# Redesigning a nanobody against a DUF1858 domain-containing protein

The target is a DUF1858 domain-containing protein.

Target sequence: MKEVDLKKSVHDLTETYPELIGILKELGFLGVANGVMRNTVGRVTTIPQGAQKMGKDLGEVIKILEASGFQIKP

Starting nanobody, numbered sequentially rather than by an antibody scheme: QVQLVESGGGLVQAGGSLRLSCAASGSTSGIEAMGWYRQAPGKQRELVAAISDLGNTYYADSVKGRFTISRGNAKNTVYLQMNSLSVEDTAVYYCAAVLVIFDPSGRTQTENFYWGQGTQVTVSS

Co-folded model of the target and the binder:
Amino acid sequence: MKEVDLKKSVHDLTETYPELIGILKELGFLGVANGVMRNTVGRVTTIPQGAQKMGKDLGEVIKILEASGFQIKP
Amino acid sequence: QVQLVESGGGLVQAGGSLRLSCAASGSTSGIEAMGWYRQAPGKQRELVAAISDLGNTYYADSVKGRFTISRGNAKNTVYLQMNSLSVEDTAVYYCAAVLVIFDPSGRTQTENFYWGQGTQVTVSS
């Protein structure tokens, strides 16, 4: 079972599920494809925070993650 | 076009404390995160602590509970309070800043990663 805990950092989530790198990149998460950025900014950023910074609707992000086979833990 | 200046390094006995400061100047409005890396002789540079523009923090496991990163009032200064220092903390400490700059259309821009010159921290037994 693949689970995305929204309290975890982007770094930790993409280390657990590398396929999230591509999914988040398509959603507009900047720098997620760059390993240095994941290891720095990604350690201090969550998916809700990244969505807020980009002006993206978190509900839409969640729907796409669920459609990709992830369960969402709020 | 960001300059980072570290201060506060030096020689300290084991068990002691030091406080590092880093001031960013120049075009600082796009800084998303600042942090501290360190590099001991013969080792890879490692991220020690980071703080985002939203106040989230990260600490390497080796420093948790001993080091505290904080941000100055203007958000372009960060501090690293280092307590309970041991010989294993001896390294050159580098301030780093990460900027993401968007074009006016809101499309993806290049990330910019800036380093300071480094400040030596030496912990003697």

Every structure and binding outcome here is a computed prediction, not a measurement.

## Step 1: L54I and Y58N

The first changes are L54I and Y58N, both in CDR2, and predicted binding worsens. In the starting design, our baseline, L54 rests against the target's Q49 and K53, while Y58 lies against its R43. The variant cannot be placed on the target reliably. Reshaping the leucine or removing the aromatic ring could each spoil the packing, and this step cannot separate the two.

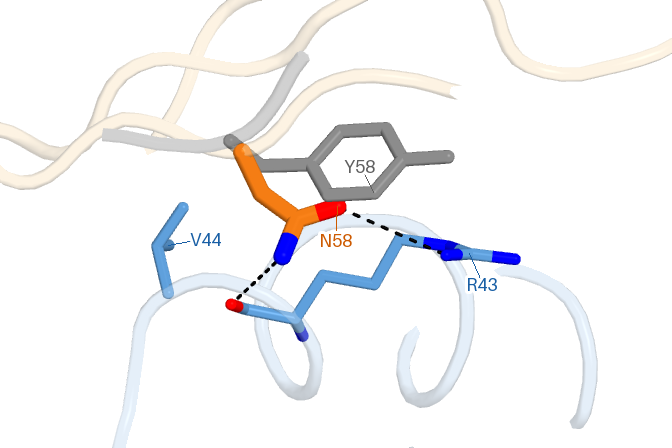
Y58N, with the old side chain in gray, the new one in orange, and target residues R43 and V44 in blue. These views use one predicted model apiece and draw its polar contacts as dashes; some don't hold up in repeat predictions, and the text doesn't count them.

## Step 2: V98F and V100I

Carrying V98F and V100I in CDR3, the nanobody is predicted to bind about as well as the baseline. F98 keeps the valine's contacts with target M37 and V41 and adds T40. I100 settles against target M37, which V100 only grazes. However, the binder's F113 loses touch with target T40, so the extra bulk may just redistribute the packing. Neither change is kept.

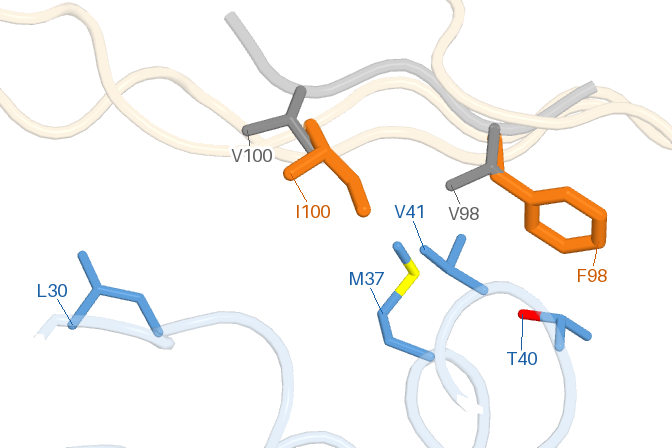
V98F and V100I with target residues L30, M37, T40 and V41.

## Step 3: S52W

What S52W produces is far weaker predicted binding. The small CDR2 serine sits against V44, on a helical part of the target, and the tryptophan variant finds no dependable binding position. There is plausibly no room here for a large ring system.

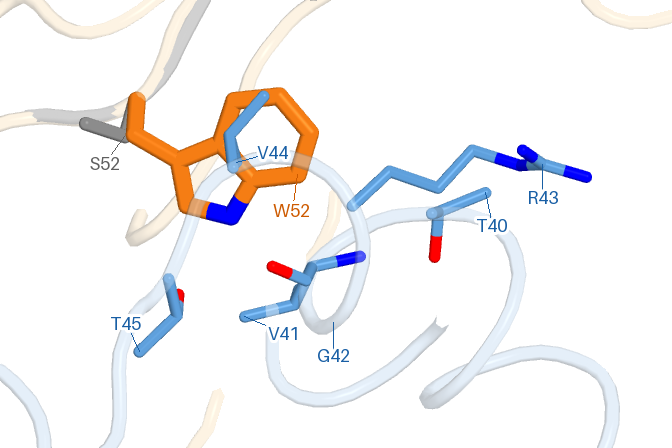
S52W, laid onto the earlier design's pose, with target residues T40, V41, G42, R43, V44 and T45.

## Step 4: L54A

Next comes L54A, and modelled binding weakens. Leucine reaches the target's Q49 and K53, whereas alanine makes no consistent contact. Glutamine and lysine have polar tips, but their hydrocarbon stems give a hydrophobic side chain something to lean on. A methyl group is probably too short to get there.

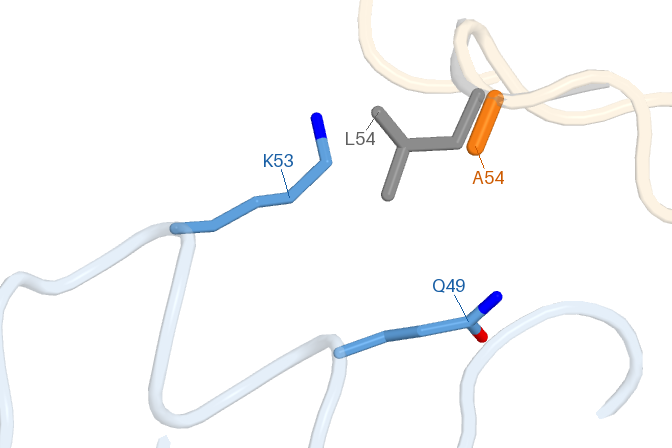
L54A beside target residues Q49 and K53.

## Step 5: S52K and N56S

With S52K and N56S, the nanobody is expected to be a much weaker binder than the baseline. Both original CDR2 residues touch target V44, and N56 also hydrogen-bonds to target Q49. The variant's placement is too uncertain to show new contacts. Lysine may force length and charge against the valine, and serine may fall short of Q49, but neither can be singled out.

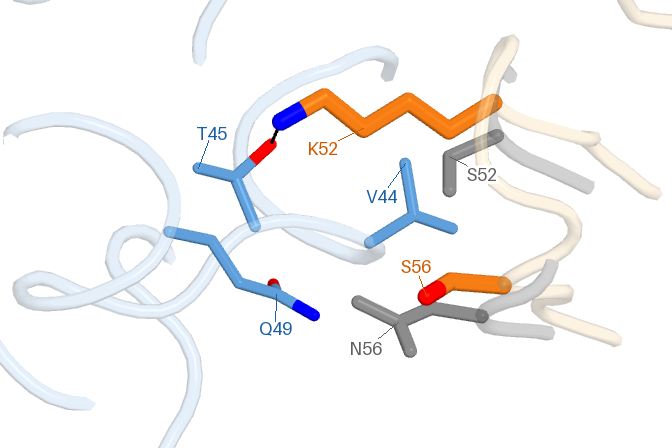
N56S and S52K with target residues V44, T45 and Q49.

## Step 6: S52V

S52V leads to a large drop in predicted binding. Valine might seem a natural partner for the target's V44, which the serine touches, yet no reliable complex emerges. Every replacement so far is larger than serine and lacks its hydroxyl, which suggests that this position needs the small size, the hydroxyl or both.

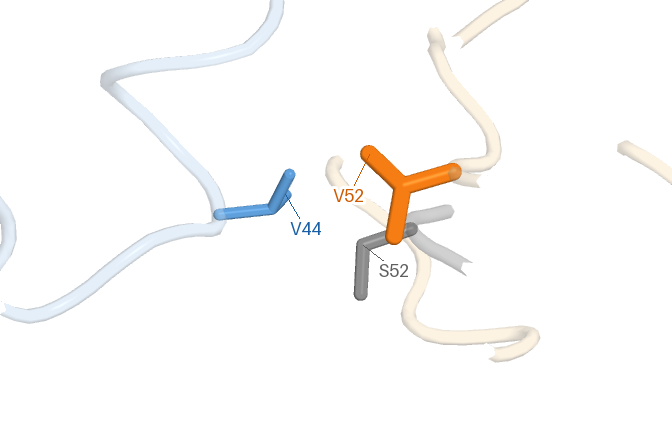
S52V next to target residue V44.

## Step 7: N56D

The change here is N56D, and computed binding worsens. Like asparagine, aspartate touches target V44 and hydrogen-bonds to Q49. The target's T40 even gains a hydrogen bond from the binder's framework residue Y37 and packing from its V98. The contacts do not explain the decline, though partly burying a negative charge could be costly.

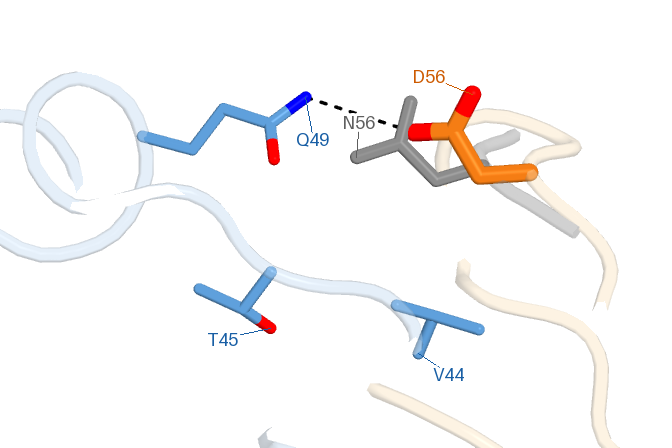
N56D with target residues V44, T45 and Q49.

## Step 8: E32K and V98H

Carrying E32K and V98H, the design is predicted to bind far more weakly. In the baseline, E32 of CDR1 forms a salt bridge with target K53, and V98 nestles against target M37 and V41. The variant has no trustworthy bound arrangement. Reversing the charge could repel K53, while polar histidine could suit the hydrophobic patch poorly. Either or both may be responsible, and the starting design remains the baseline.

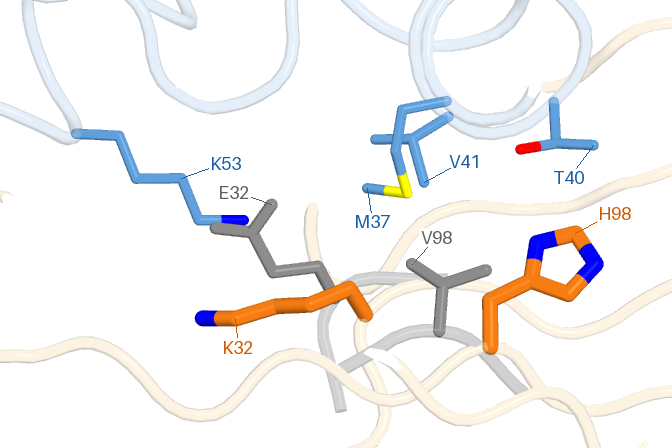
V98H and E32K with target residues M37, T40, V41 and K53.

## Step 9: E111Q

What E111Q brings is tighter predicted binding. The CDR3 glutamate hydrogen-bonds to target N34 and lies against M37. Glutamine gives up that bond, keeps M37 and picks up the target's L30. The two side chains are nearly the same shape, so a reasonable inference is that a neutral amide sits more comfortably than a charge beside leucine and methionine. E111Q joins the baseline.

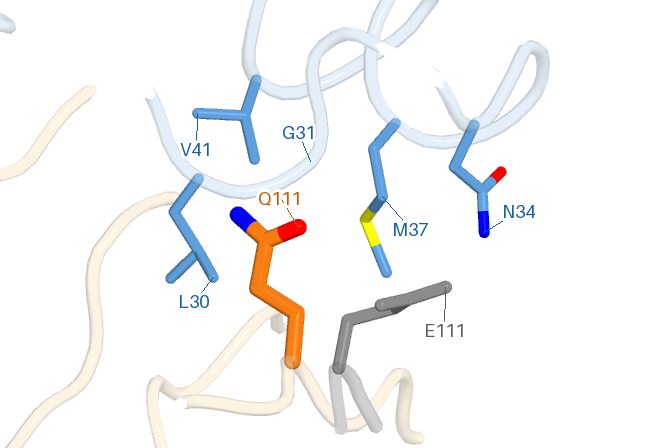
E111Q with target residues L30, G31, N34, M37 and V41.

## Step 10: Q109I and F113L

This step pairs Q109I with F113L in CDR3, and predicted binding holds about level. I109 touches target L30 just as the glutamine does. F113 spreads across the target's V36, M37 and T40, whereas leucine only brushes V36 and M37. Either that lost packing costs little or the isoleucine makes up for it. The pair is set aside.

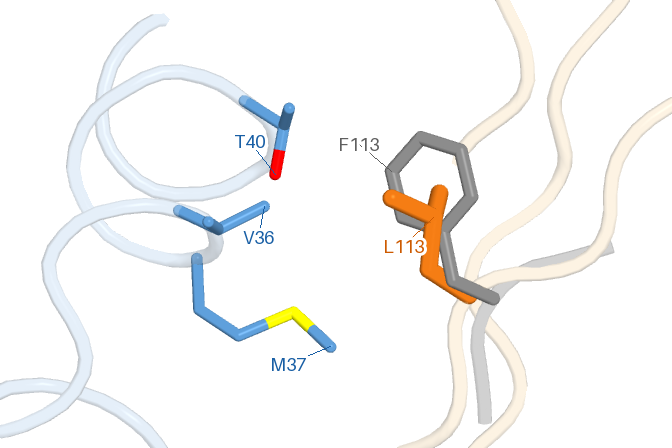
F113L with target residues V36, M37 and T40.

## Step 11: T110G

With T110G, the nanobody is expected to bind more weakly than the baseline. The threonine only skims target L30, and glycine makes no lasting contact. The binder's neighboring Q109 also comes away from L30. Glycine frees the backbone, so it may shift this stretch of CDR3 in a way that does not suit a glutamine at 109. The baseline stays as it is.

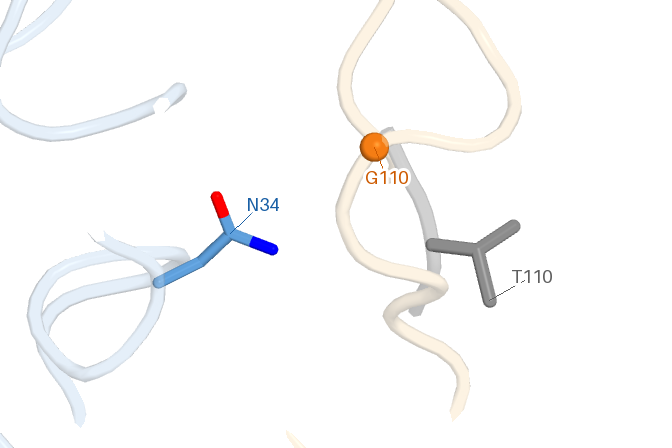
T110G, with the old binder laid onto the new pose and target residue N34 drawn.

## Step 12: Q109I and T110G

Together, Q109I and T110G produce stronger predicted binding. Neither new residue does more than graze target L30, against which Q109 had packed, and the added contacts appear elsewhere. The binder's T108 now meets target L30, its A33 meets target V41, and its Y37 trades packing against target T40 for a hydrogen bond.

This variant differs from the previous one only by Q109I, so isoleucine evidently helps when glycine follows it. Perhaps the pair lets the loop, and with it the nanobody, seat differently. A change that hurts alone can belong to a combination that helps. Both are carried forward.

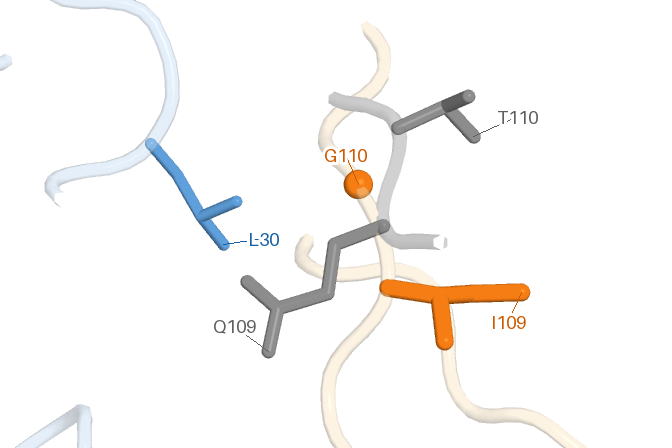
Q109I and T110G near target residue L30.

## Step 13: Q111L

Now the change is Q111L, and modelled binding stays about the same. In the current baseline, Q111 lies against target L30 and M37 and also hydrogen-bonds to the backbone of G31. Leucine keeps the packing but cannot make the bond. A better hydrophobic match may offset that loss. Glutamine stays.

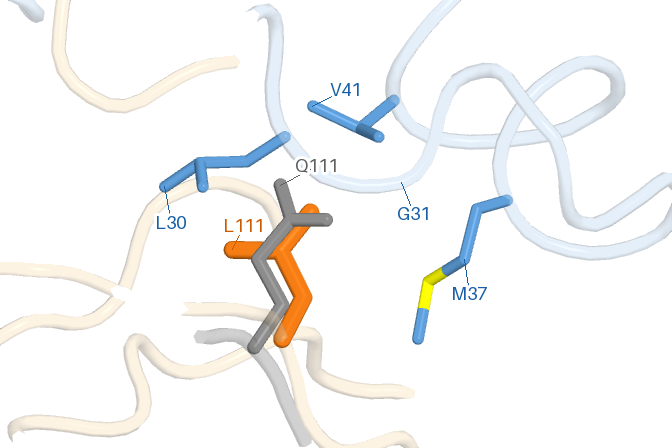
Q111L with target residues L30, G31, M37 and V41.

## Step 14: T108P

Carrying T108P, the nanobody is predicted to be a stronger binder than the baseline. This CDR3 position switches partners, from the target's L30 to its M54. Proline's nonpolar ring suits a methionine, and its restricted backbone may also steady a loop that now contains G110. Either effect could account for the gain. T108P enters the baseline.

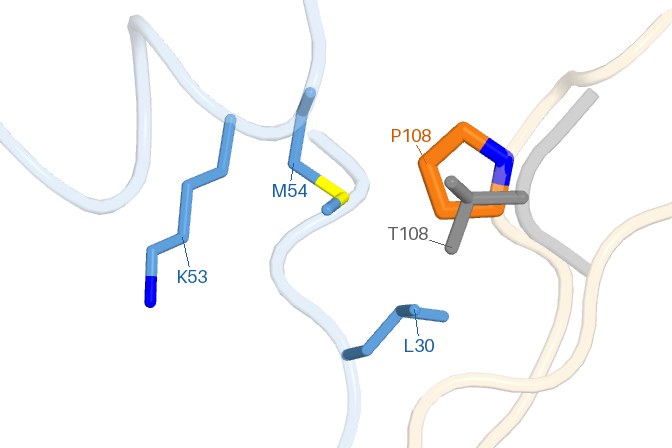
T108P with target residues L30, K53 and M54.

## Step 15: F113P

The result of F113P is weaker predicted binding. Phenylalanine covers target V36, M37 and T40, but proline reaches only M37. The binder's A33 also leaves target V41, and its Y37 and V98 lose their respective hydrogen bond and packing with target T40. Proline is probably too short to span this helical surface, and it may distort the end of CDR3. The change is dropped.

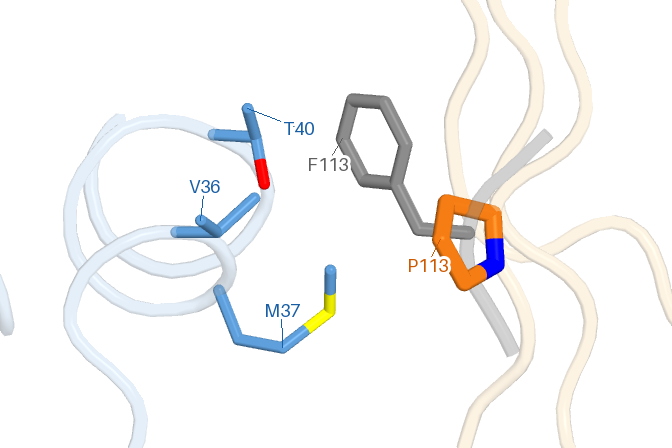
F113P with target residues V36, M37 and T40.

## Step 16: F113M

F113M follows at the same position, and computed binding is essentially unchanged. Methionine keeps the ring's contacts with target V36 and T40, though not M37. The binder's A33, Y37 and V98 suffer the same losses as with proline, although Y37 now packs against target T40. Those shared losses are therefore unlikely to explain the proline result alone, and hydrophobic reach seems to matter more than aromaticity. The baseline keeps F113.

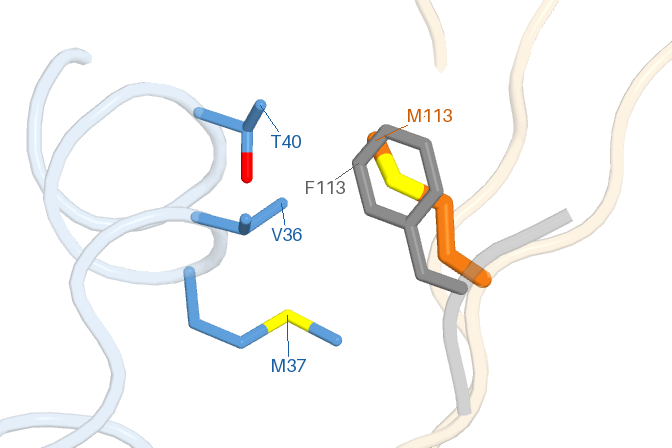
F113M with target residues V36, M37 and T40.

## Step 17: Y58T and Q111L

With Y58T and Q111L, the design is expected to bind less well than the baseline. Y58 both lies against target R43 and hydrogen-bonds to it, while threonine touches R43 and V44 without that bond. L111 again keeps target L30 and M37 and loses the bond to G31.

Because Q111L was roughly neutral alone, Y58T is the likelier cause, although that comparison predates T108P. Tyrosine offers arginine a flat ring and a far-reaching hydroxyl, which threonine cannot match. Neither change is kept.

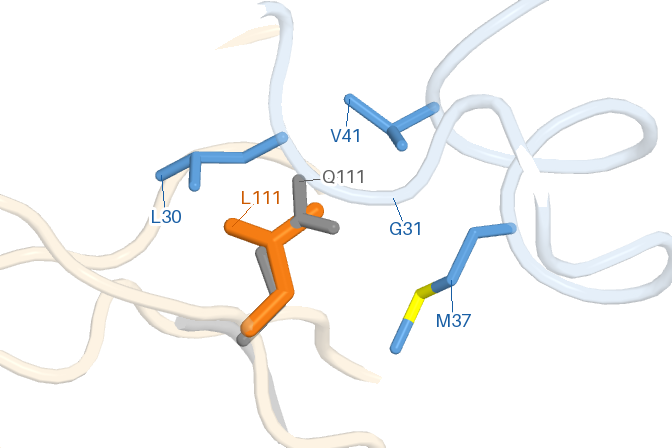
Q111L among target residues L30, G31, M37 and V41.

## Step 18: L54F

What L54F yields is much the same predicted binding. Phenylalanine keeps leucine's contacts with target Q49 and K53 and extends to Q52, while the binder's S52 gains a hydrogen bond to the backbone of target V44. In exchange, the target's V41 loses the binder's A33, and its T40 loses the Y37 hydrogen bond and V98 packing. The gains and losses appear to cancel, and leucine stays.

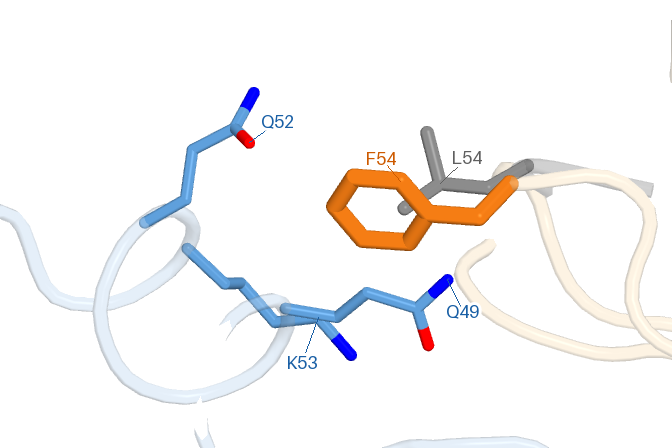
L54F with target residues Q49, Q52 and K53.

## Step 19: G110F and Q111I

Here G110F is combined with Q111I, and predicted binding falls sharply. Glycine skims target L30, but phenylalanine finds no stable partner. I111 keeps target L30 and M37 without the bond to G31. Although the binder's P108 gains target L30, its E32 and A33 leave target V41, and its Y37 loses the hydrogen bond to target T40.

Leucine gave up the G31 bond at little cost, so that loss is probably not the explanation. The loop may need glycine's flexibility at 110 or may tolerate a β-branched residue poorly at 111. The pair is discarded.

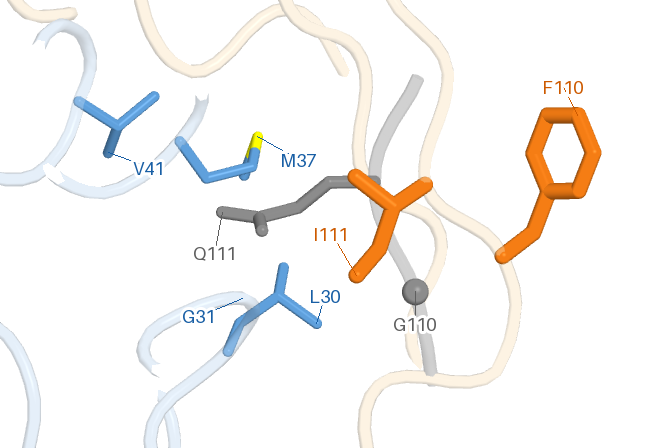
Q111I and G110F with target residues L30, G31, M37 and V41.

## The final design: T108P, Q109I, T110G and E111Q

The best design overall is the baseline from step 14. Its changes form one continuous stretch of CDR3, and it is predicted to bind far better than the starting nanobody, with a confidently modelled interface.

Final sequence: QVQLVESGGGLVQAGGSLRLSCAASGSTSGIEAMGWYRQAPGKQRELVAAISDLGNTYYADSVKGRFTISRGNAKNTVYLQMNSLSVEDTAVYYCAAVLVIFDPSGRPIGQNFYWGQGTQVTVSS

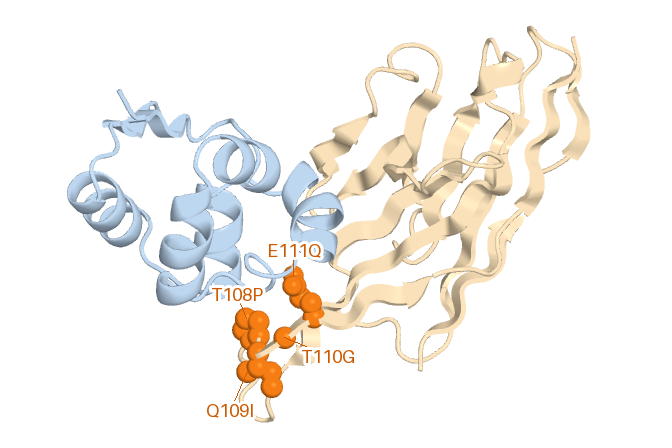
The whole final complex, with the target in pale blue, the binder in pale orange and the side chains that differ from the start as orange spheres.

## What this target wants from a binder

Around the target's L30, M37 and M54, the predictions favor an uncharged CDR3. That means proline at binder position 108, isoleucine and glycine as a pair at 109 and 110, and glutamine or leucine at 111. The helical surface formed by target V36, M37, T40 and V41 suits hydrophobic partners: V98, and phenylalanine or methionine at 113. The binder's A33 and hydrogen-bonding Y37 add support.

Elsewhere, the predictions favor keeping the starting chemistry. The binder's acidic E32 and D53 form salt bridges with target K53. Small S52 and neutral N56 fit against target V44, with N56 also bonding to target Q49. Position 54 wants leucine or phenylalanine to reach target Q49 and K53, and Y58 is the preferred partner for target R43.

The predictions argue most clearly against enlarging the binder's S52, and also against alanine at 54, a negative charge at 56 or 111, proline at 113, and G110 without I109. E32K with V98H and G110F with Q111I are strongly disfavored as pairs. Extra bulk at 54, or at 98 and 100 together, adds local contacts without improving predicted binding, so each change is best judged by its effect on the whole interface.